Minibinder designs against bacteriohemerythrin

Target, bacteriohemerythrin from Eubacteriales (possibly one domain of it): MYEMKPEYKTGIDFIDKEHEQLFTIANRAYELLKNEFIPDKYDYIVEVVEELKAYTKYHFEHEEEYMVSKGYKRLLSQKVAHDEFIKKIQSYSTEHIDENQREVLLGLLALINDWLIEHIFRADKLIAEVNQ

Starting binder, 93 residues: MSSSASAASRRARRIARRILKHLVRAAKGKTGKSYFKETIKHSIVTLERFLRKQREEEEEEKKKGGGGSDEDRRFRRIFEALLSLLRLLLRSL

Computed backbone of the complex, before any changes:
Amino acid sequence: MYEMKPEYKTGIDFIDKEHEQLFTIANRAYELLKNEFIPDKYDYIVEVVEELKAYTKYHFEHEEEYMVSKGYKRLLSQKVAHDEFIKKIQSYSTEHIDENQREVLLGLLALINDWLIEHIFRADKLIAEVNQ
Amino acid sequence: MSSSASAASRRARRIARRILKHLVRAAKGKTGKSYFKETIKHSIVTLERFLRKQREEEEEEKKKGGGGSDEDRRFRRIFEALLSLLRLLLRSL
Repeated sequence: MYEMKPEYKTGIDFIDKEHEQLFTIANRAYELLKNEFIPDKYDYIVEVVEELKAYTKYHFEHEEEYMVSKGYKRLLSQKVAHDEFIKKIQSYSTEHIDENQREVLLGLLALINDWLIEHIFRADKLIAEVNQ
Repeated sequence: MSSSASAASRRARRIARRILKHLVRAAKGKTGKSYFKETIKHSIVTLERFLRKQREEEEEEKKKGGGGSDEDRRFRRIFEALLSLLRLLLRSL
């Protein structure tokens, strides 16, 4: 189960709300994986991938604009990590999703779990650096 | 000389195979009546979503002056019949 934990909060309301939404999308992928009654998950997986792609792009742009406005250092490494994640999400073709539904869900959850937690703590580091 | 199947027909064959596999597993398992009913319910939803998307695609093809394929129409009729059967089976449980 994917959920926003108190130690993940940056203290910046819109960033914390957007991180929470990313966890909500991840939890829908997790619930799809767990549901053994759905015989064909293609439509649901496509919806999750498309929503994740769109919301992640929005979140990264919004976060980067905020960091620029505050003069945060290391913005370039943040942008590179953002671009790499978007590329990974974009790599899921519809044919691959349809042929490999369980494997795609497992891979997507692994990608989100590995990336999302690191991204949140990286955002915390950038915010802490401005307060020094 | 193999004929090329449409993307919609390939999708339909995968759906049919997956529905059958899930229904057979639920019927053979010692999981009980409620597990079987849930499997049927989700199979019904799957068929309903496919048929709705097929109607939307047919409307888009009409706007472009195209016609549907015979194979796609056959799968639509098969899926409509299967949907009716599953609804009846669910009601009997």

The site is an acidic patch beside a partly hydrophobic loop. The target's loop runs through E36, F37, I38, P39 and D40, and nearby helices add Y42, D43, Y44, E47, E95, D98 and E99. The binder meets it with helices 1 and 2, and every swap is in the binder. All structures and outcomes here are computed, and none has been measured in a lab.

Design 1. R11Q+R18N+H42N replaces two arginines that form salt bridges with target D40 and D98, and a histidine lying against target F37 and I38. The design is predicted to bind much more weakly. N42 keeps the histidine's partners, but Q11 loses hold of the target and N18 only hydrogen-bonds to target D40. Shorter, neutral amides probably cannot stand in for arginine among these carboxylates.

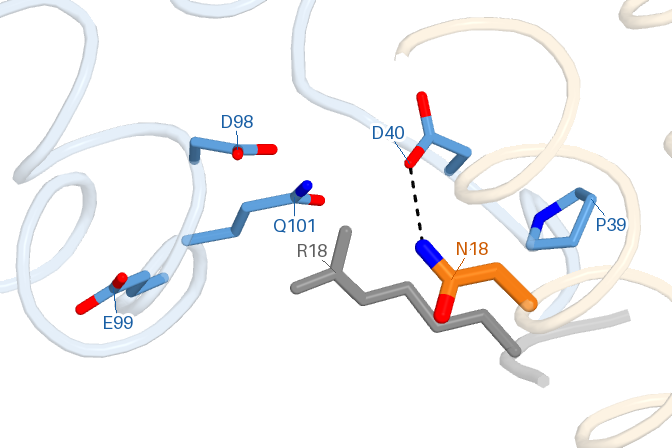
R18N near target P39, D40 and D98, with the old side chain gray, the new one orange and target residues blue. These views use one predicted model apiece and draw its polar contacts as dashes; only those that persist from model to model count as bonds in the text.

Design 2. In R11Y+T46V+K53N, binder R11 starts out paired with target D40 and D98, T46 rests on target P39, and K53 pairs with target D43. Predicted affinity decreases sharply. The calculation cannot place this binder reliably, so new contacts are unknown, but losing two positive charges opposite acids is a plausible cause.

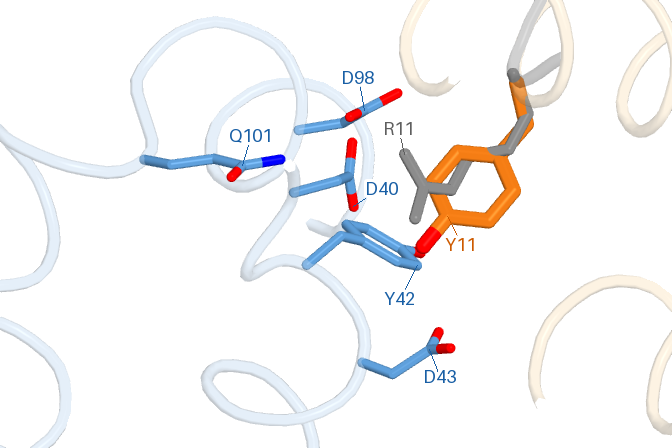
R11Y, laid onto the earlier design's pose, with target D40, Y42 and D98.

Design 3. R18A+Y35H+E38G changes the arginine spanning target P39, D40 and D98, along with two residues that flank target F37. It is strongly disfavored by the calculation, and no dependable binding mode emerges. Alanine cannot form salt bridges, and glycine may loosen helix 2; either could contribute.

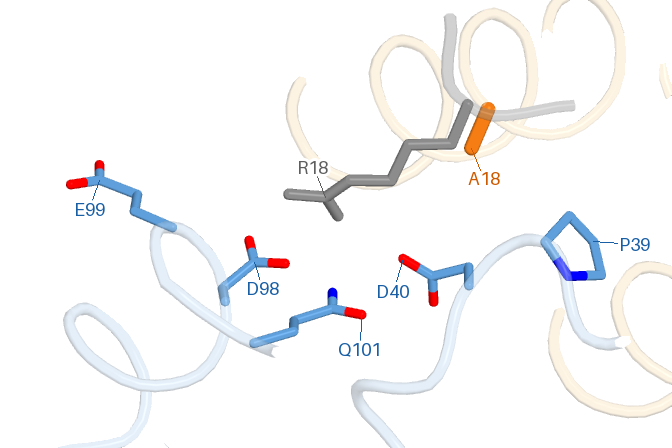
R18A with target P39, D40 and D98.

Design 4. R11K+R14K+H42L alters the arginines that between them engage target D40, E95, D98 and E99, plus the histidine beside target F37 and I38. This is expected to be a far weaker binder, and its placement is uncertain. Charge is preserved, so arginine's broad guanidinium group may matter, though the leucine could also be responsible.

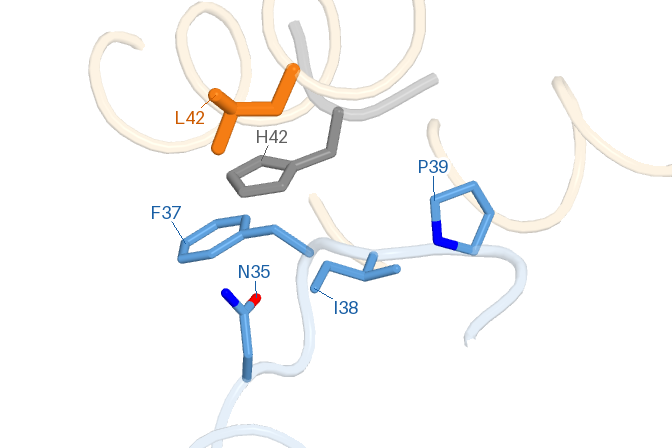
H42L, laid onto the earlier design's pose, with target F37, I38 and P39.

Design 5. I15V+E38D+T46Y changes residues touching target D40, F37 and P39, respectively. Predicted affinity drops steeply, leaving no trustworthy complex to inspect. Tyrosine may crowd the loop, or the two shortened side chains may fall short of it.

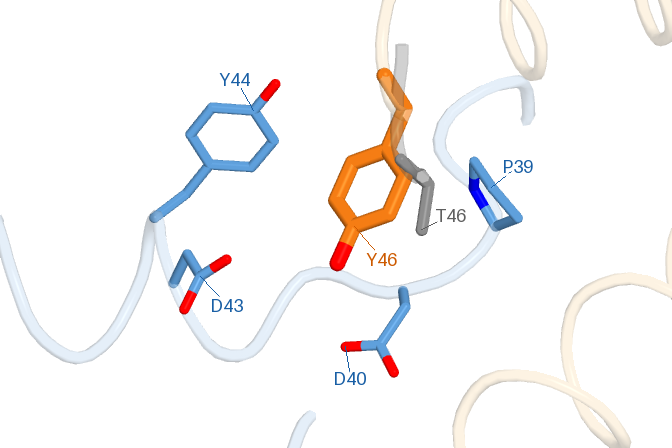
T46Y with target P39, D40, D43 and Y44.

Design 6. R11K+Y35F swaps the arginine that lies on target Y42 and bridges D40 and D98, and removes the hydroxyl from the tyrosine against target F37. The pair is predicted to bind much more weakly. F35 still meets target F37, while K11 keeps target Y42 and D98 but loses D40. Lysine's single amine seems less able to span neighboring acids, although Y35F is not tested apart.

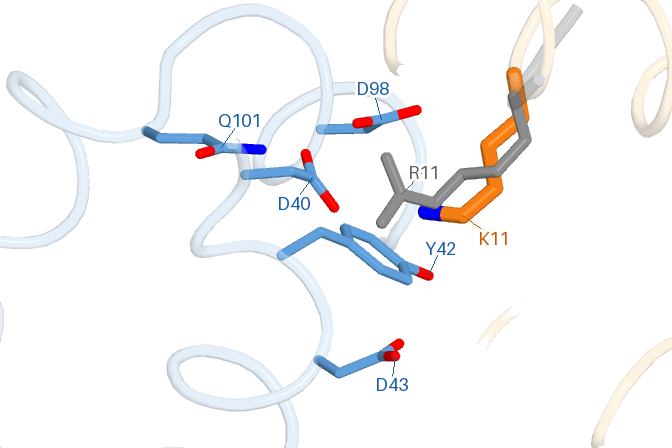
R11K with target D40, Y42 and D98.

Design 7. R14K+R18H+R49K replaces arginines facing three groups of target acids: E95, D98 and E99; D40 and D98; and D43 and E47. The calculation strongly disfavors it and settles on no reliable arrangement. Histidine is short and mostly uncharged, and lysine offers fewer hydrogen bonds, so the salt-bridge network probably suffers.

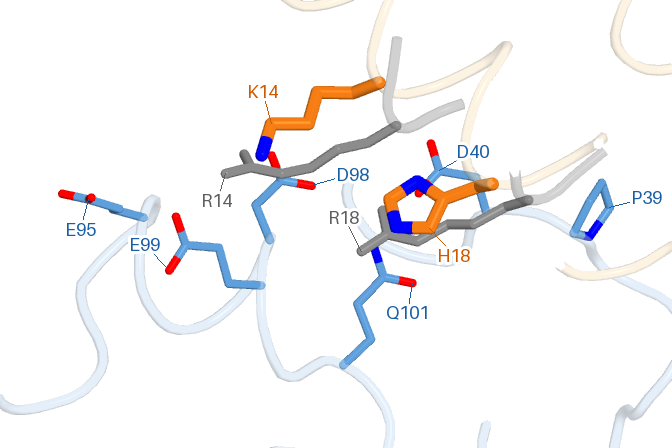
R18H and R14K with target D40, E95, D98 and E99.

Design 8. H22L+S43N changes a histidine resting on target P39 and a serine that only grazes it. A much weaker binder is expected. L22 and N43 meet that proline much as before, and binder K53 sits less closely against target D43. The contacts do not explain so large a loss.

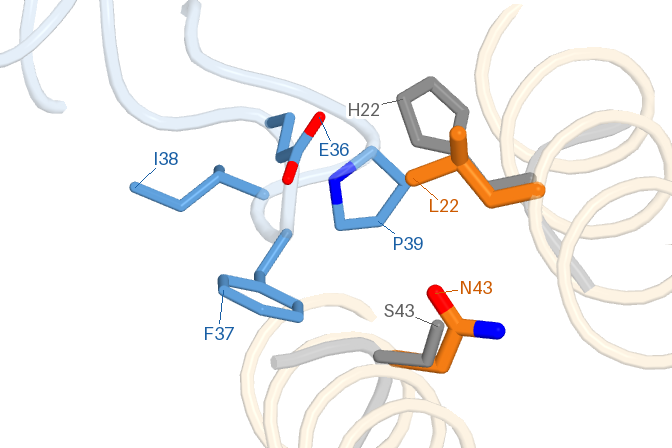
H22L and S43N beside the target loop from E36 to P39.

Design 9. R18G+Y35F involves the arginine that reaches target P39, D40 and D98, including the D98 backbone, and the tyrosine beside target F37. Predicted affinity decreases greatly. F35 keeps its contact, but G18 merely brushes target P39, and binder R14 trades target E99 for D40. That shift apparently cannot make up for the missing arginine, and glycine may also destabilize the helix.

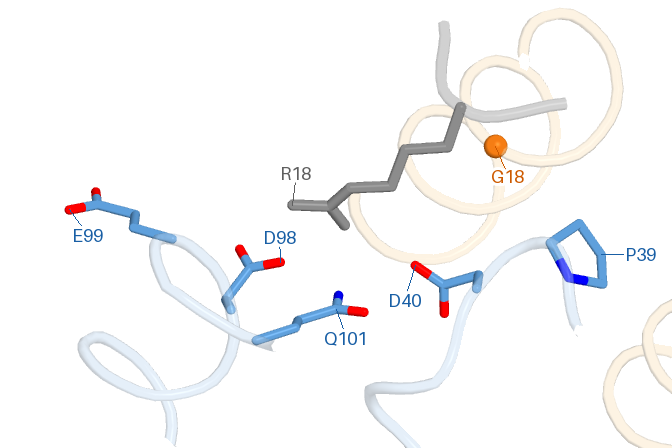
R18G with target P39, D40, D98 and E99.

Design 10. In I15V+E38R+S43N, the original residues touch target D40, F37 and, faintly, P39. The design is predicted to bind far more weakly. Its position on the target is unresolved and the cause unclear, but adding positive charge is evidently no guarantee of a predicted gain.

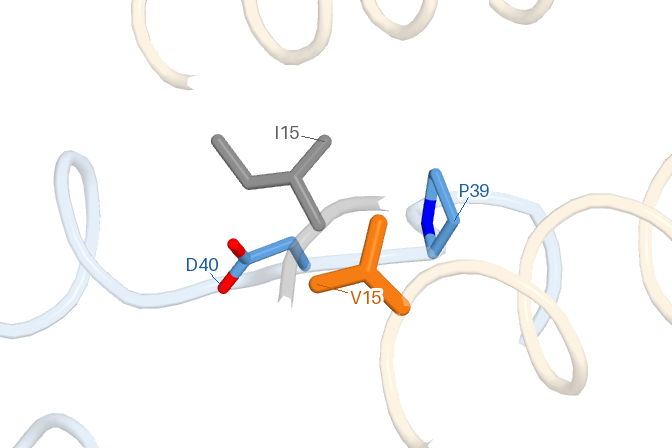
I15V with target P39 and D40.

Design 11. A7F+T39I+F75W changes an alanine in helix 1 and a phenylalanine in helix 3, neither in lasting contact with the target, and a threonine that skims target F37. Predicted affinity increases. F7 lies against target Y42, T94 and E95, and I39 presses on target F37, while W75 stays clear and binder T46 leaves target P39. Added hydrophobic contact beside the target's aromatic rings is the likely benefit, though no swap is isolated. All three carry forward in what is now the best design so far.

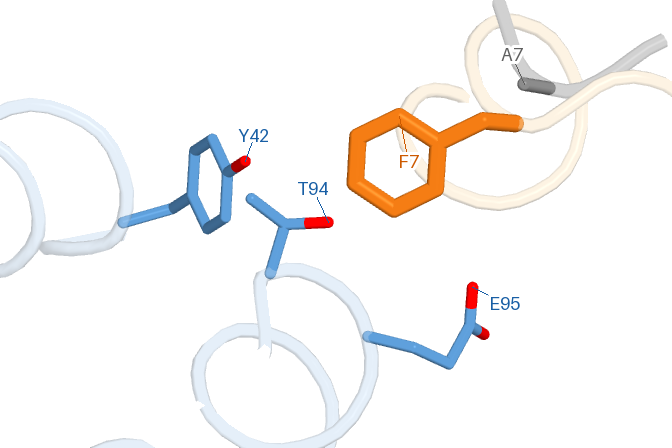
A7F with target Y42, T94 and E95.

Design 12. R18H+R49N replaces the arginine paired with target D40 and D98 and the one paired with target D43 and E47. Against design 11, it is strongly disfavored by the calculation. H18 touches only target P39, and N49 hardly reaches target Y44. Binder R10 and R11 find new acidic partners, but these seem a poor exchange for the lost salt bridges.

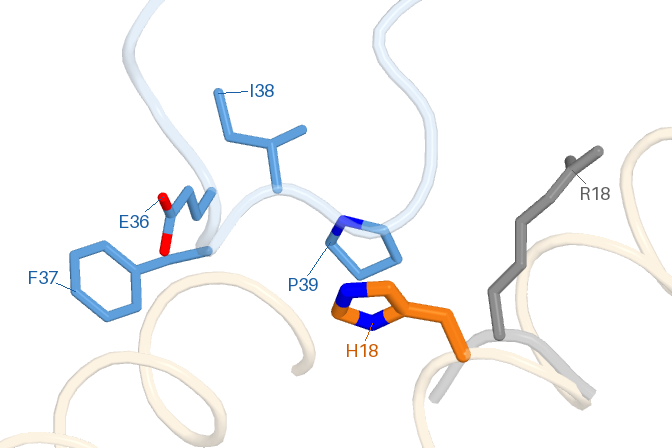
R18H, with the old binder laid onto the new pose, near target F37, I38 and P39.

Design 13. Y35E+H42N changes a tyrosine that now hydrogen-bonds to target E36 and leans on F37, and the histidine against target F37 and I38. It is predicted to bind more tightly than design 11. E35 still touches target F37, while N42 hydrogen-bonds to the F37 backbone and stays against target I38. Binder T46 and R49 gain contact with target D40 and D43, respectively, as I15 eases off target D40. A compact amide may suit the loop's backbone, though E35 could share the credit. H42N also appeared in design 1, which suggests the arginine swaps caused that loss. Both swaps are kept in the best design so far.

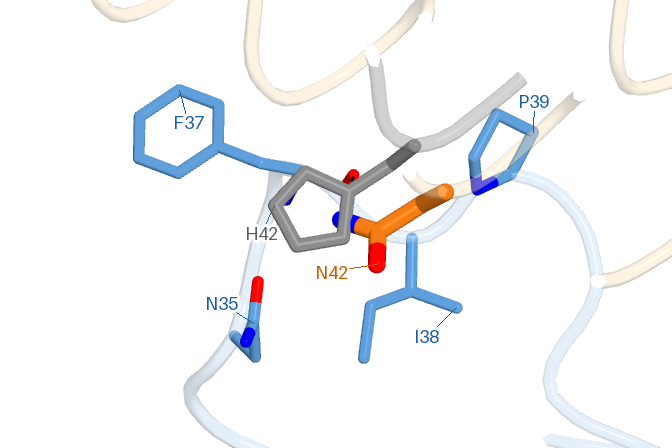
H42N with target F37, I38 and P39.

Design 14. K28A+K63A+D70E changes one residue in each helix, none with a persistent target contact. Predicted affinity is essentially unchanged from design 13, and the swaps are not kept. The new residues also stay off the target, suggesting that charge away from the site matters little.

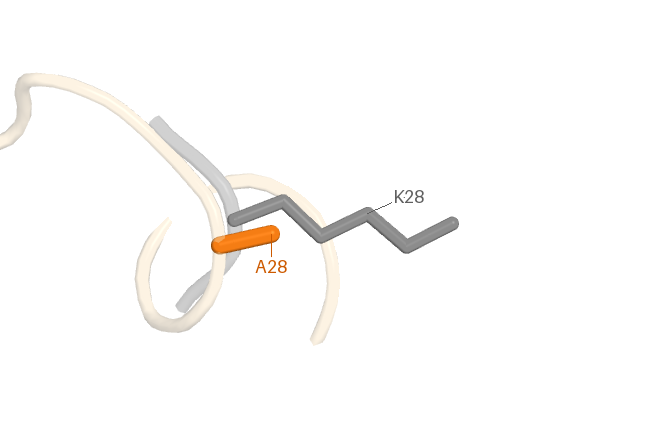
K28A, with no target residue close enough to draw.

Design 15. R10K+L85A replaces an arginine, which in the current design pairs with target E95, and a helix 3 leucine outside the interface. It is expected to bind about as well as design 13, which stays in place. K10 retains the salt bridge and A85 makes no contact. Lysine seems sufficient where the partner is a lone carboxylate.

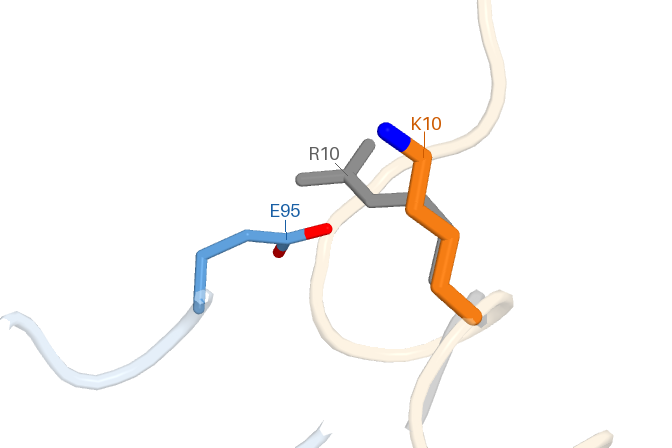
R10K with target E95.

Design 16. R14Y+R18M+E35K swaps the arginines that together engage target D40, E95, D98 and E99, and the glutamate beside target F37. Predicted affinity falls far below that of design 13. Y14 touches target D40 and Q101, M18 touches target P39, and K35 stays on target F37. The arginines' salt bridges are gone, and uncharged bulk is probably no substitute.

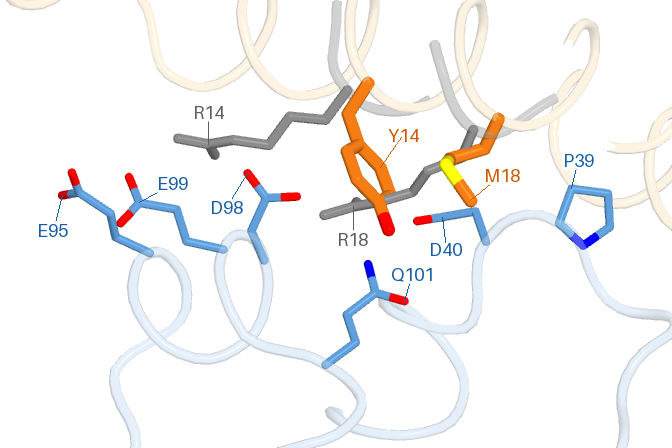
R18M and R14Y with target P39, D40, D98, E99 and Q101.

Design 17. I15K+T46H changes two residues at target D40, the isoleucine only just touching it and the threonine resting against it. The result is expected to be a much weaker binder. K15 gains salt bridges to target D40 and D43, and H46 stays on target D40. However, binder N42 loses its backbone hydrogen bond and target I38, and binder R18 leaves target P39. The larger side chains may disturb the fit along the loop, outweighing the new charge pairs.

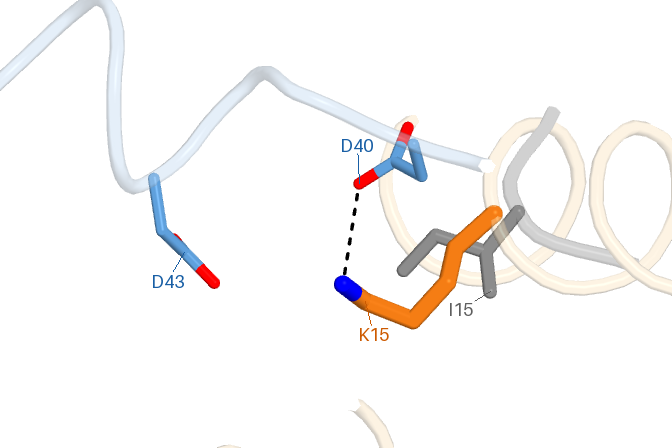
I15K with target D40 and D43.

Design 18. S2N+R10K+G32S alters two binder loop residues that do not engage the target, and the arginine paired with target E95. The calculation shows no clear preference, so design 13 remains the best design so far. N2 and S32 stay off the target, and K10 again holds target E95, consistent with either basic residue serving there.

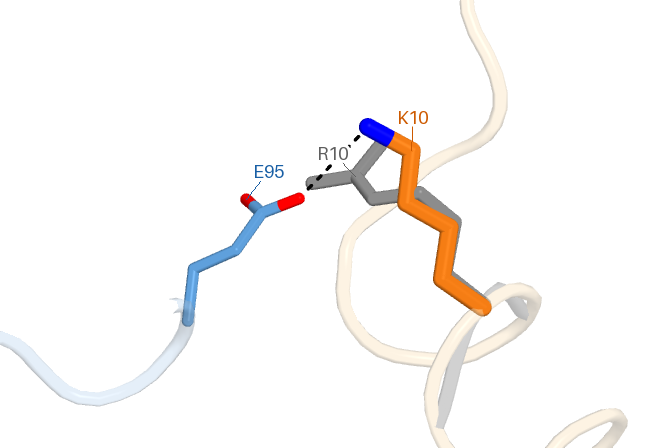
R10K beside target E95.

Design 19. R11K+R49Y+K53D replaces the basic residues paired with target D40 and D98, with E47, and with D43, respectively. It is predicted to bind far more weakly than design 13, and no credible complex is found. Tyrosine removes a charge and aspartate would face another acid, so lost attraction and added repulsion probably both contribute.

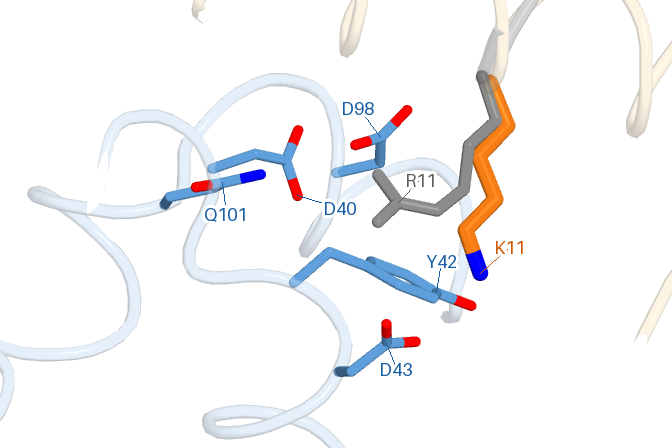
R11K, laid onto the earlier design's pose, with target D40, Y42 and D98.

The best overall is design 13, which adds A7F+Y35E+T39I+H42N+F75W to the start. It has a confidently modelled interface and is predicted to bind more tightly than the starting binder.

Its sequence: MSSSASFASRRARRIARRILKHLVRAAKGKTGKSEFKEIIKNSIVTLERFLRKQREEEEEEKKKGGGGSDEDRRWRRIFEALLSLLRLLLRSL

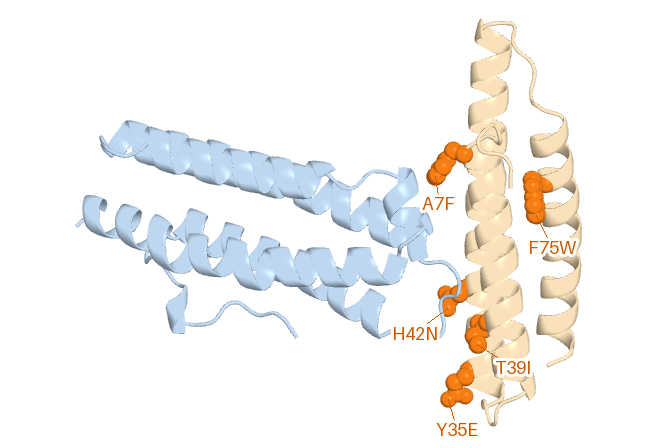
The whole final complex, with the target pale blue, the binder pale orange and side chains that differ from the start as orange spheres.

The predictions favor basic side chains across this target's acids. Keep arginine at binder positions 11 and 18 for target D40 and D98, and at 14 for target E95, D98 and E99. Keep binder R49 and K53 opposite target E47 and D43. Every design altering any of these is strongly disfavored, even with lysine in place of arginine, though each carries other swaps too. Binder position 10 accepts arginine or lysine.

Around that charged center, the predictions favor an aromatic ring at binder position 7 by target Y42, a hydrophobic side chain at 39 against target F37 and P39, and asparagine at 42 for the loop backbone, accompanied by glutamate at 35. These gains come in groups, and W75 has no visible interface role. Avoid trimming or neutralizing the central arginines or placing an acid opposite target D43. Be wary of changing binder I15, H22, E38, S43 or T46 along the target's loop, since all designs that do so are predicted to bind much more weakly, even one that adds salt bridges.